Researcher: The target is a TfoX/Sxy family protein from Alphaproteobacteria: MNRTDRPIAELKNMGPKTSVWLAEIGIHTERDLRQRGIIDAYIEVKARNPRIVNLMMLWALQGALMDINCLHLPDEIKAALKQDLINHT

The starting nanobody, numbered sequentially along its chain, is: QVQLQESGGGLVQAGGSLRLSCTTSGFTSRLYVISWFRQAPGEEREFVGAIRSIGGSTDYADSVKGRFTISRDNAKNTFYLQMNSLKTEDTAVYYCAKSNDITARGEPDLYNYWGQGTQVTVSS

Predicted structure:
């Protein structure tokens, strides 16, 4: 039925480090991530960890919501995400 | 700013058809979902259907499958809800809503922008 209650660590592409980063900005579950939106989440995580966080994190977040391996995220989606990131800033 | 405006509501007899429009402006994202919801008096908002910005795929609530169709006209920045074979239980205020999460489904709290709604009344 509704799969939005899962902890972040249970989502595809997510692990202990990314779970901690998201928890630090108040995102603990899939529902929290969907409500915040991946662009805002990426920007906040990047701001807190600017040396480490790169676009692979954005792919990982989008892939997590789509339940696909971020390495297989379609180029069309990646291009749209880059544009959405630019338009946000 | 993102703006959504529904139109096309009205009174229609059961078995009839009606097309709602959701005129949009101020979109700055390419990844989003436009969904239609409806709310009858004293009830919670109910998901009707969705259309995704990439790929154009649609999804519908079981109660409207085969009767309702969502489409878009990019040149007019407008999304449509075509409602056929209308029933009295379709009477509600209809809303269009936008989420920047292309995987959003029928949960209203995942939608960040809402129109003001348009009344559809189906008489027997």
């Amino acid at each position: 039925m509704n799969r939005t209650d899962r902890p972040i660590a249970e989502l595809k592409n997510m692990g202990p480090k990314t779970s901690v980063w998201l928890a630090e900005i108040g995102i603990h579950t899939e529902r929290d991530l969907r409500q915040r939106g991946i662009i805002d989440a990426y920007i906040e995580v990047k701001a807190r960890n600017p040396r480490i966080v790169n676009l692979m994190m954005l792919w990982a977040l989008q892939g997590a919501l789509m339940d696909i391996n971020c390495l297989h995220l379609p180029d069309e989606i990646k291009a749209a995400l880059k544009q959405d990131l630019i338009n946000h800033t | 700013q993102v703006q959504l405006q529904e139109s096309g509501g009205g009174l229609v007899q059961a078995g009839g058809s009606l097309r709602l429009s959701c005129t949009t402006s101020g979109f700055t994202s390419r990844l989003y979902v436009i969904s239609w919801f409806r709310q009858a008096p004293g009830e919670e908002r109910e998901f009707v259907g969705a259309i995704r910005s990439i790929g154009g795929s649609t999804d519908y609530a079981d109660s409207v499958k085969g009767r309702f169709t969502i489409s878009r006209d990019n040149a007019k920045n407008t999304f449509y809800l075509q409602m056929n074979s209308l029933k009295t239980e379709d009477t509600a205020v209809y809303y269009c809503a936008k989420s920047n999460d292309i995987t959003a489904r029928g949960e209203p709290d995942l939608y960040n922008y809402w129109g003001q709604g348009t009344q559809v009344t189906v008489s027997s």

Modeller: All structures and binding outcomes here are computed predictions, not measurements.

Researcher: The first variant combines R30D and I54H. Binder Arg30 rests against target Gln83 and makes a backbone hydrogen bond to Asp84, while binder Ile54 touches target Glu76 and Ile77. Is this a predicted improvement or a regression?

Modeller: A regression, so the starting design remains our reference. No reliable bound arrangement emerges. Aspartate near target Asp84 may be repelled, though histidine could also be responsible.

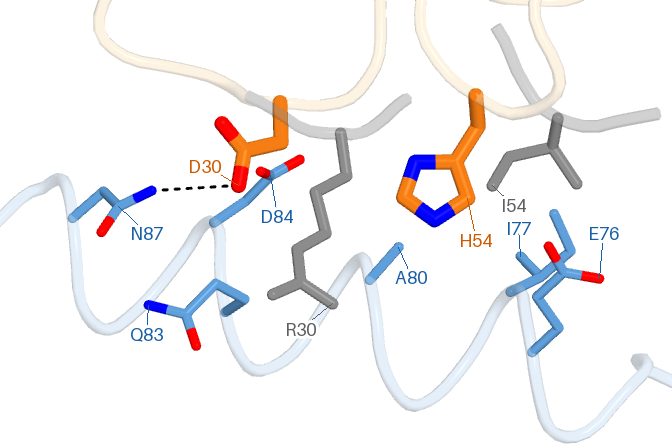
R30D and I54H near target Glu76, Ile77, Gln83 and Asp84, with old side chains gray, new ones orange and target residues blue. The close-ups each come from a single predicted structure, whose polar contacts are dashed; only those that persist from model to model count as bonds in the text.

Researcher: What about T28L with R30I? Binder Thr28 makes a backbone hydrogen bond to target Asn87, along the helix that binder Arg30 touches. Is the predicted effect on affinity positive, negative or null?

Modeller: Positive, and both changes enter the reference. The backbone bonds persist, and Ile30 touches target Ala80 as well as Gln83. That added nonpolar contact may help, though the changes are not tested separately.

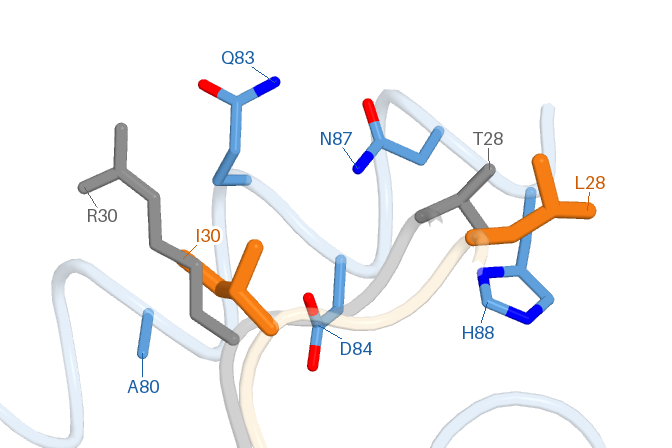
R30I and T28L beside target Ala80, Gln83, Asp84 and Asn87.

Researcher: Take L31I with T103I. Binder Leu31 lies against target Ile77, Ala80 and Leu81; binder Thr103 hydrogen-bonds to target Arg34 and touches Leu65 and Met66. What is the verdict?

Modeller: Unfavourable; predicted binding goes down. Ile31 no longer reaches target Ile77, and Ile103 keeps its neighbours but loses the hydrogen bond. Binder Asp109 also loses a bond to target Gln35. Leucine's shape and threonine's hydroxyl may both matter.

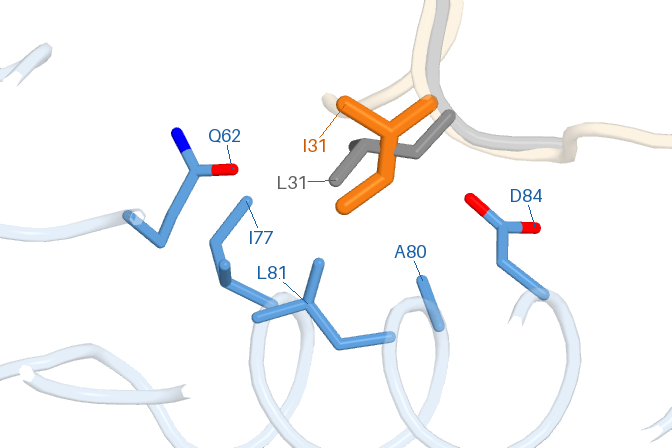
L31I among target Ile77, Ala80, Leu81 and Asp84.

Researcher: L28T and L31F change two binder leucines whose backbones bond to target Asn87 and Asp84, respectively. Does modelled binding improve or regress?

Modeller: It regresses sharply, with no dependable placement on the target. Phenylalanine's bulk may disturb the fit against the helix, but the return to threonine could contribute.

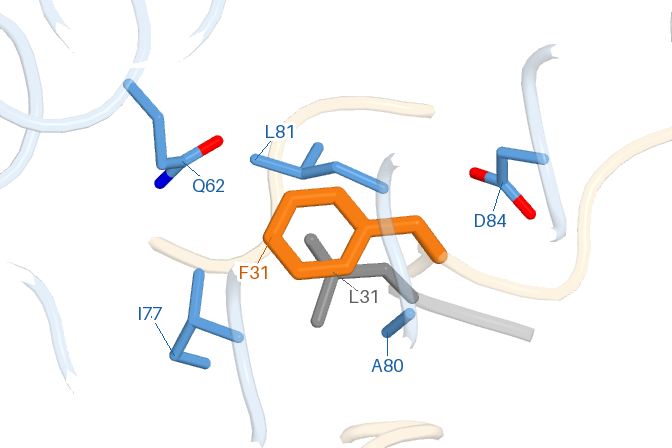
L31F with target Gln62, Ile77, Ala80 and Leu81.

Researcher: Suppose L31F comes with S29N instead. Binder Ser29 only grazes target Asp84 and His88. What is the expected effect on affinity?

Modeller: Strongly negative, and the bound arrangement is again uncertain. The shared phenylalanine is the likelier cause, although neither variant isolates it.

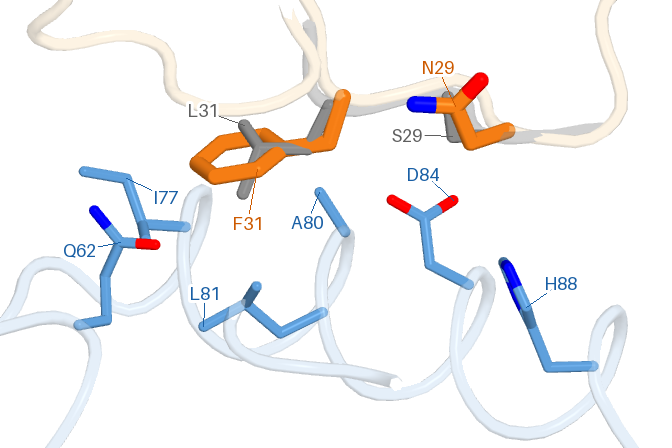
L31F and S29N near target Ile77, Leu81, Asp84 and His88.

Researcher: Consider D101L with D109I. Binder Asp101 forms a salt bridge with target Arg34; binder Asp109 forms one with target Arg31 and hydrogen-bonds to Gln35. What verdict would you give?

Modeller: Very unfavourable; predicted binding drops steeply, leaving no trustworthy contacts to inspect. Replacing both carboxylates with hydrocarbon plausibly leaves this arginine-rich patch short of polar partners.

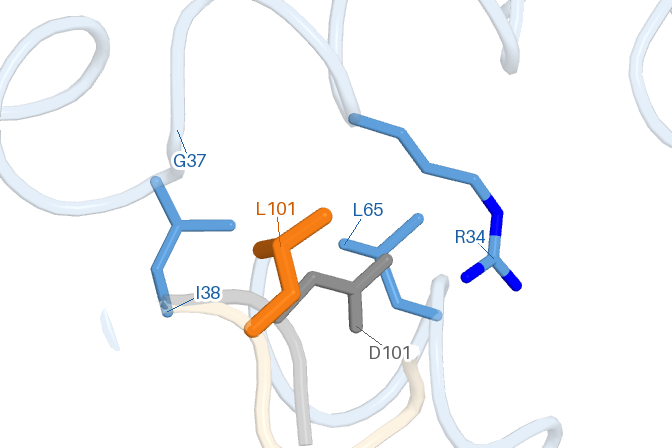
D101L beside target Arg34, Gly37, Ile38 and Leu65.

Researcher: L28N and D101K replace the binder leucine bonded to target Asn87 and the aspartate paired with target Arg34. Improvement or regression?

Modeller: A large predicted regression, without a convincing bound structure. Lysine would put positive charge near target Arg34, so repulsion is a reasonable guess. The asparagine's share is unknown.

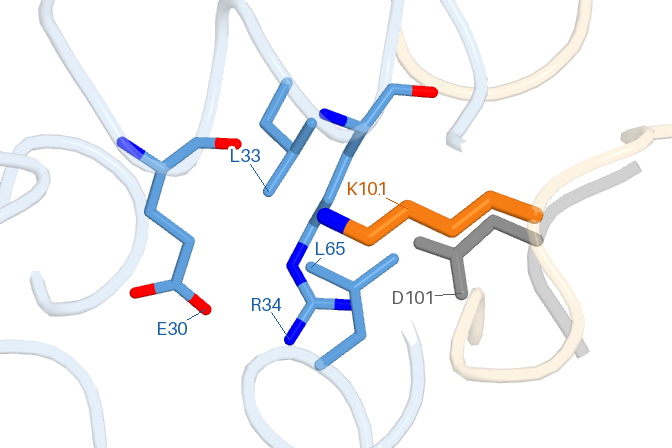
D101K laid onto the reference pose, near target Glu30, Leu33, Arg34 and Leu65.

Researcher: S29G changes the binder's lightly touching serine, and D109N its aspartate facing target Arg31 and Gln35. Which way does computed affinity move?

Modeller: Far downward, and the binder cannot be placed with confidence. Asparagine keeps aspartate's size without its charge, suggesting that the salt bridge matters, though glycine might also loosen the first binding loop.

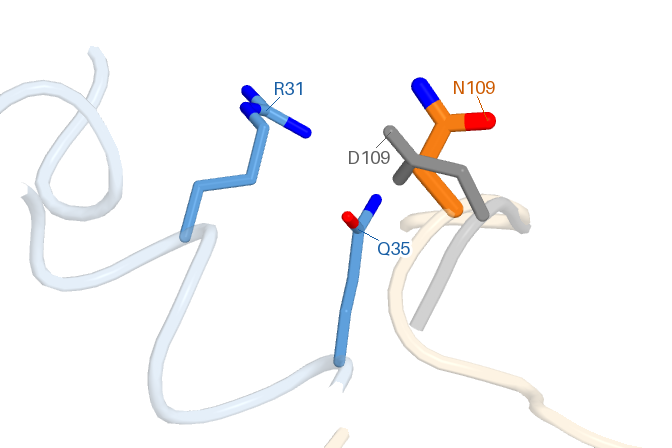
D109N facing target Arg31 and Gln35.

Researcher: How do you judge I30L with I54M? Binder Ile30 touches target Ala80 and Gln83, and binder Ile54 touches target Glu76 and Ile77.

Modeller: Neutral; predicted binding is about flat, so the reference stays. Leu30 keeps the same contacts, while Met54 retains only target Glu76. Both positions seem to tolerate some variation in nonpolar shape.

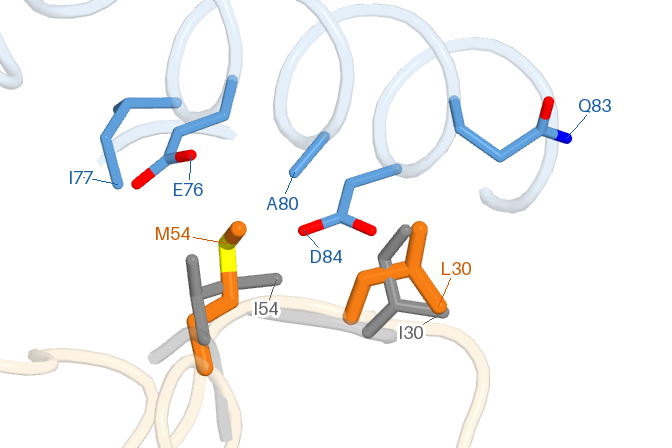
I30L and I54M along target Glu76, Ile77, Ala80 and Gln83.

Researcher: Now E107D with L110E. Binder Glu107 has a salt bridge to target Arg31, and binder Leu110 leans on target Arg34. Is modelled binding better or worse?

Modeller: Worse. Asp107 keeps the bridge and Glu110 adds one to target Arg34, but binder Ile54 loses target Glu76, and binder Asp109 loses a bond to target Gln35. The extra charge pair may come at the expense of fit elsewhere.

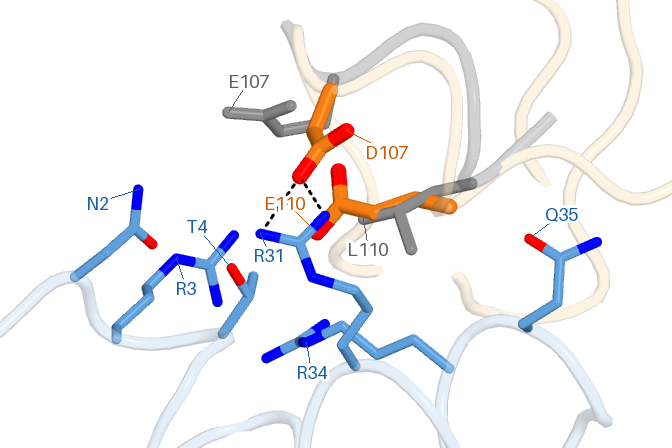
L110E and E107D near target Thr4, Arg31, Arg34 and Gln35.

Researcher: In V33A with I102L, binder Val33 has no steady target contact, and binder Ile102 only brushes target Gln62, Met66 and Ile77. Is the predicted effect positive, negative or null?

Modeller: Positive, and both changes join the reference. Ala33 still has no steady contact, Leu102 skims target Gln62 and Ile77, and binder Glu107 now rests on target Thr4. These contacts explain little; the loops may simply settle differently.

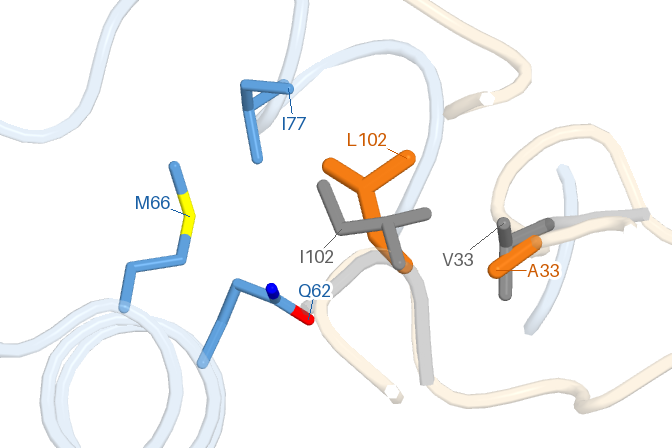
I102L and V33A with target Gln62, Met66 and Ile77.

Researcher: What is the verdict on L28T with T103V? Binder Leu28 bonds to target Asn87; binder Thr103 bonds to target Arg34 and the Leu65 backbone, and touches Met66.

Modeller: Very unfavourable; expected binding falls sharply. Thr28 keeps the backbone bond, but Val103 merely touches target Arg34. Binder Leu31 loses target Ile77, and binder Arg105 approaches the like charges of target Arg3 and Arg34. Valine resembles threonine in shape, so the missing hydroxyl is a plausible cause.

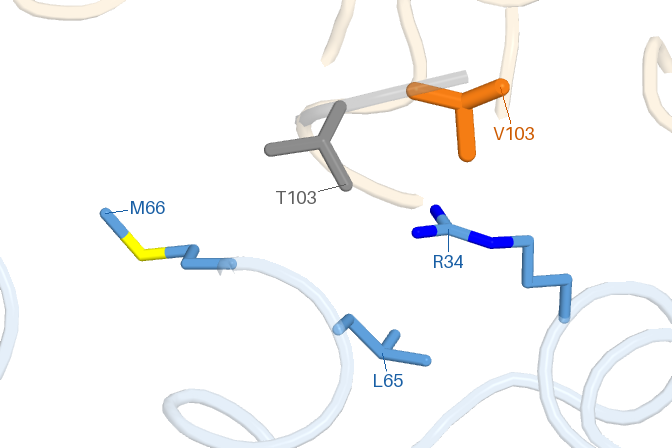
T103V beside target Arg34, Leu65 and Met66.

Researcher: I30R and L110E replace the binder isoleucine on target Ala80 and Gln83 and the leucine on target Arg34. Improvement or regression?

Modeller: A large predicted regression. Glu110 again bridges to target Arg34, but Arg30 misses target Ala80. Binder Ser29 gains a bond to target Asp84, while binder Leu28 and Leu31 lose their backbone bonds, suggesting that the loop sits less well on the helix.

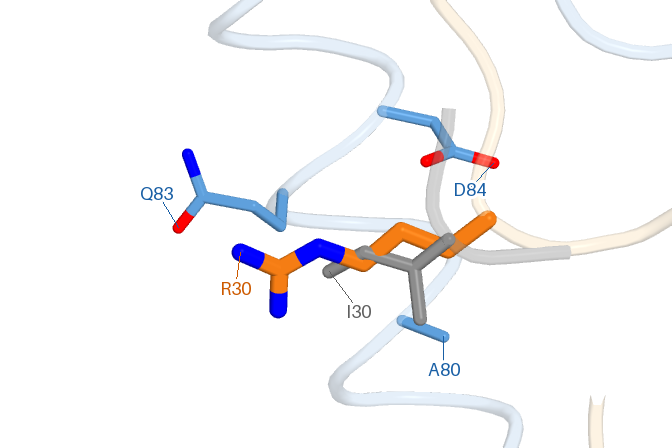
I30R against target Ala80, Gln83 and Asp84.

Researcher: What effect do I54K and D109Y have? Binder Ile54 contacts target Glu76 and Ile77, and binder Asp109 bonds to target Arg31 and Gln35.

Modeller: A negative one on predicted affinity. Lys54 keeps both contacts. Tyr109 lies against target Arg31 and Gln35 and bonds to Thr4, which binder Glu107 lets go. Those new contacts probably cannot replace the lost salt bridge.

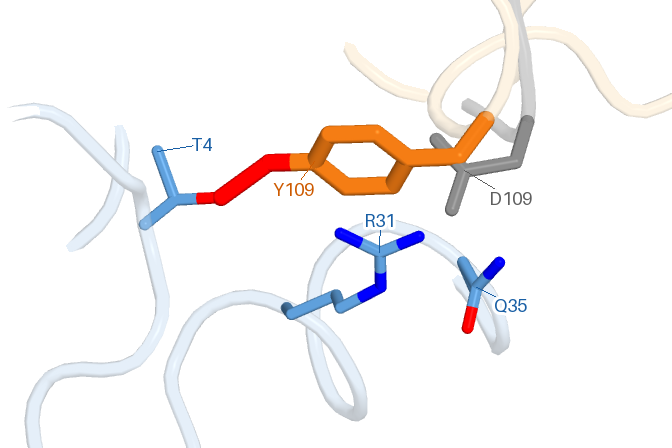
D109Y among target Thr4, Arg31 and Gln35.

Researcher: And L31F with T103G? Binder Leu31 sits on target Ile77, Ala80 and Leu81, while binder Thr103 bonds to target Arg34 and Leu65. Your verdict?

Modeller: Very unfavourable; modelled binding goes far down. Phe31 touches more of the target, including Gln62, but loses its backbone bond to Asp84, and Gly103 hardly reaches target Arg34. Binder Ile30, Ile54 and Glu107 lose contacts too, despite new hydrogen bonds elsewhere. The ring may displace its neighbours while glycine removes a useful hydroxyl.

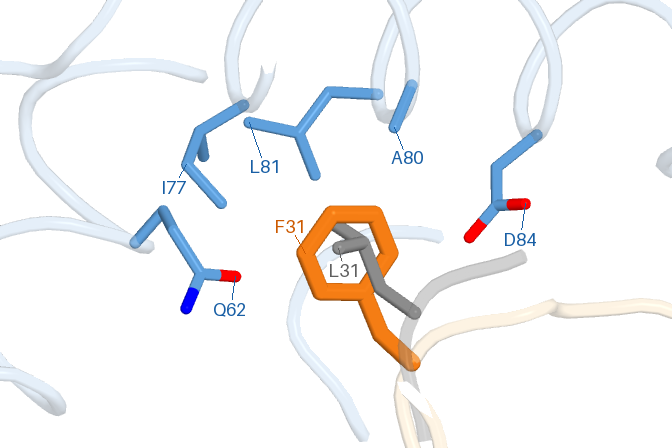
L31F amid target Gln62, Ile77, Ala80, Leu81 and Asp84.

Researcher: Take N100H with D101T. Binder Asn100 has no steady target contact, and binder Asp101 has its salt bridge to target Arg34. Does predicted binding improve or regress?

Modeller: It improves, and the reference takes both changes. His100 meets target Arg36 and Gly37, and Thr101 rests on target Arg34 and Leu65. Binder Arg105 also comes against target Arg3 and near Arg6. The broader packing apparently outweighs those like charges and the lost bridge, though neither change can be credited alone.

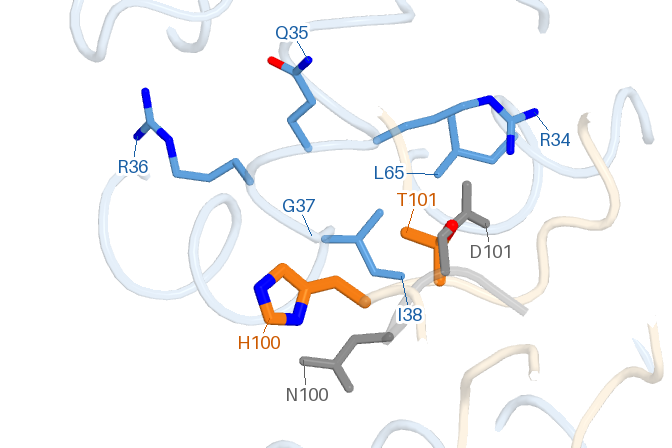
D101T and N100H near target Arg34, Arg36, Gly37 and Leu65.

Researcher: For S29N with T103N, binder Ser29 grazes target Asp84 and His88, and binder Thr103 hydrogen-bonds to target Arg34. Is the computed effect positive, negative or null?

Modeller: Negative. Asn29 just brushes target Asp84. Asn103 makes a backbone bond to target Arg34, bonds to Gln62 and touches Met66. The contacts do not explain the decline.

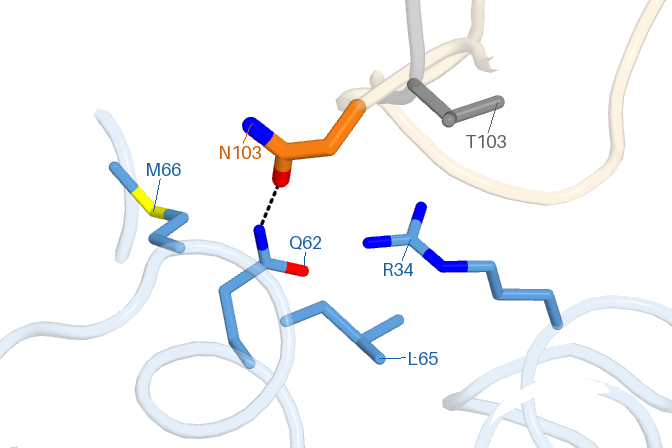
T103N with target Arg34, Gln62, Leu65 and Met66.

Researcher: What verdict for R105H with D109T? Binder Arg105 sits near target Arg3, Arg6 and Arg34, bonds to Thr4 and pairs with Glu30. Binder Asp109 engages target Arg31 and Gln35.

Modeller: Very unfavourable; predicted binding drops heavily. His105 only touches target Thr4, while Thr109 hydrogen-bonds to target Arg31 and keeps the backbone bond to Gln35. Losing both salt bridges probably costs more than any relief from repulsion.

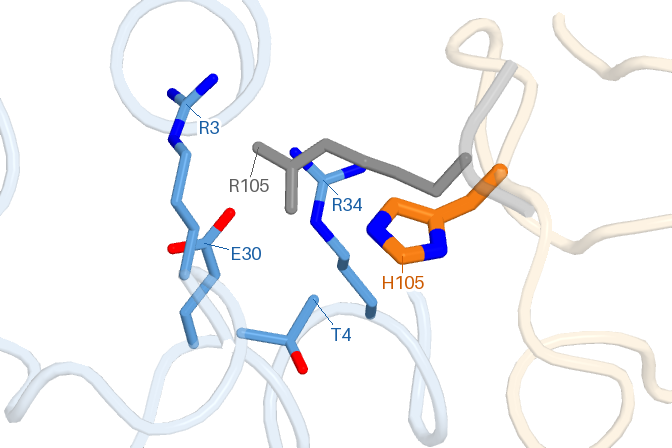
R105H near target Arg3, Thr4, Glu30 and Arg34.

Researcher: Which design is best overall?

Modeller: The one carrying T28L, R30I, V33A, N100H, D101T and I102L. It is predicted to bind far better than the start, with moderate confidence in its interface: QVQLQESGGGLVQAGGSLRLSCTTSGFLSILYAISWFRQAPGEEREFVGAIRSIGGSTDYADSVKGRFTISRDNAKNTFYLQMNSLKTEDTAVYYCAKSHTLTARGEPDLYNYWGQGTQVTVSS

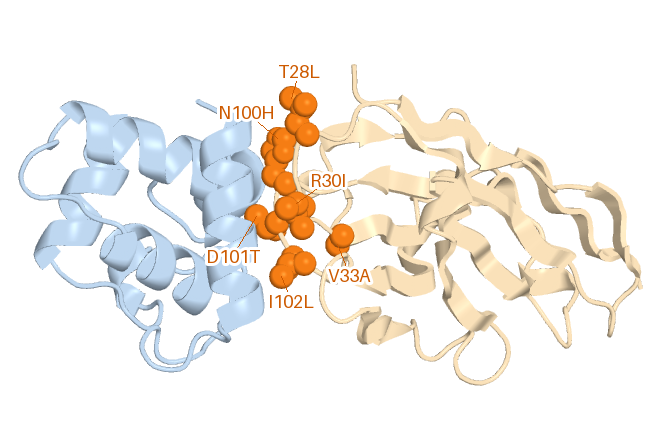
The final complex, with the target pale blue, the binder pale orange and side chains that differ from the start as orange spheres.

Researcher: What does this target want from a binder?

Modeller: Along the target helix from Glu76 to Asn87, the predictions favour aliphatic binder residues: Leu28, isoleucine or leucine at 30, Leu31, and isoleucine or methionine at 54, with the first loop's backbone hydrogen bonds intact.

Around target Arg31, Arg34 and Gln35, they favour specific polar partners from the binder's third loop: acidic Glu107 and Asp109, the hydroxyl of Thr103, and Arg105 reaching target Glu30. Binder His100, Thr101 and Leu110 supply packing, and a salt bridge to target Arg34 appears dispensable.

They disfavour binders with phenylalanine or isoleucine at 31, charge at 30, leucine or lysine at 101, glutamate at 110, or the tested replacements of Thr103 and Asp109. Because every variant pairs two changes, each single-position preference remains an inference.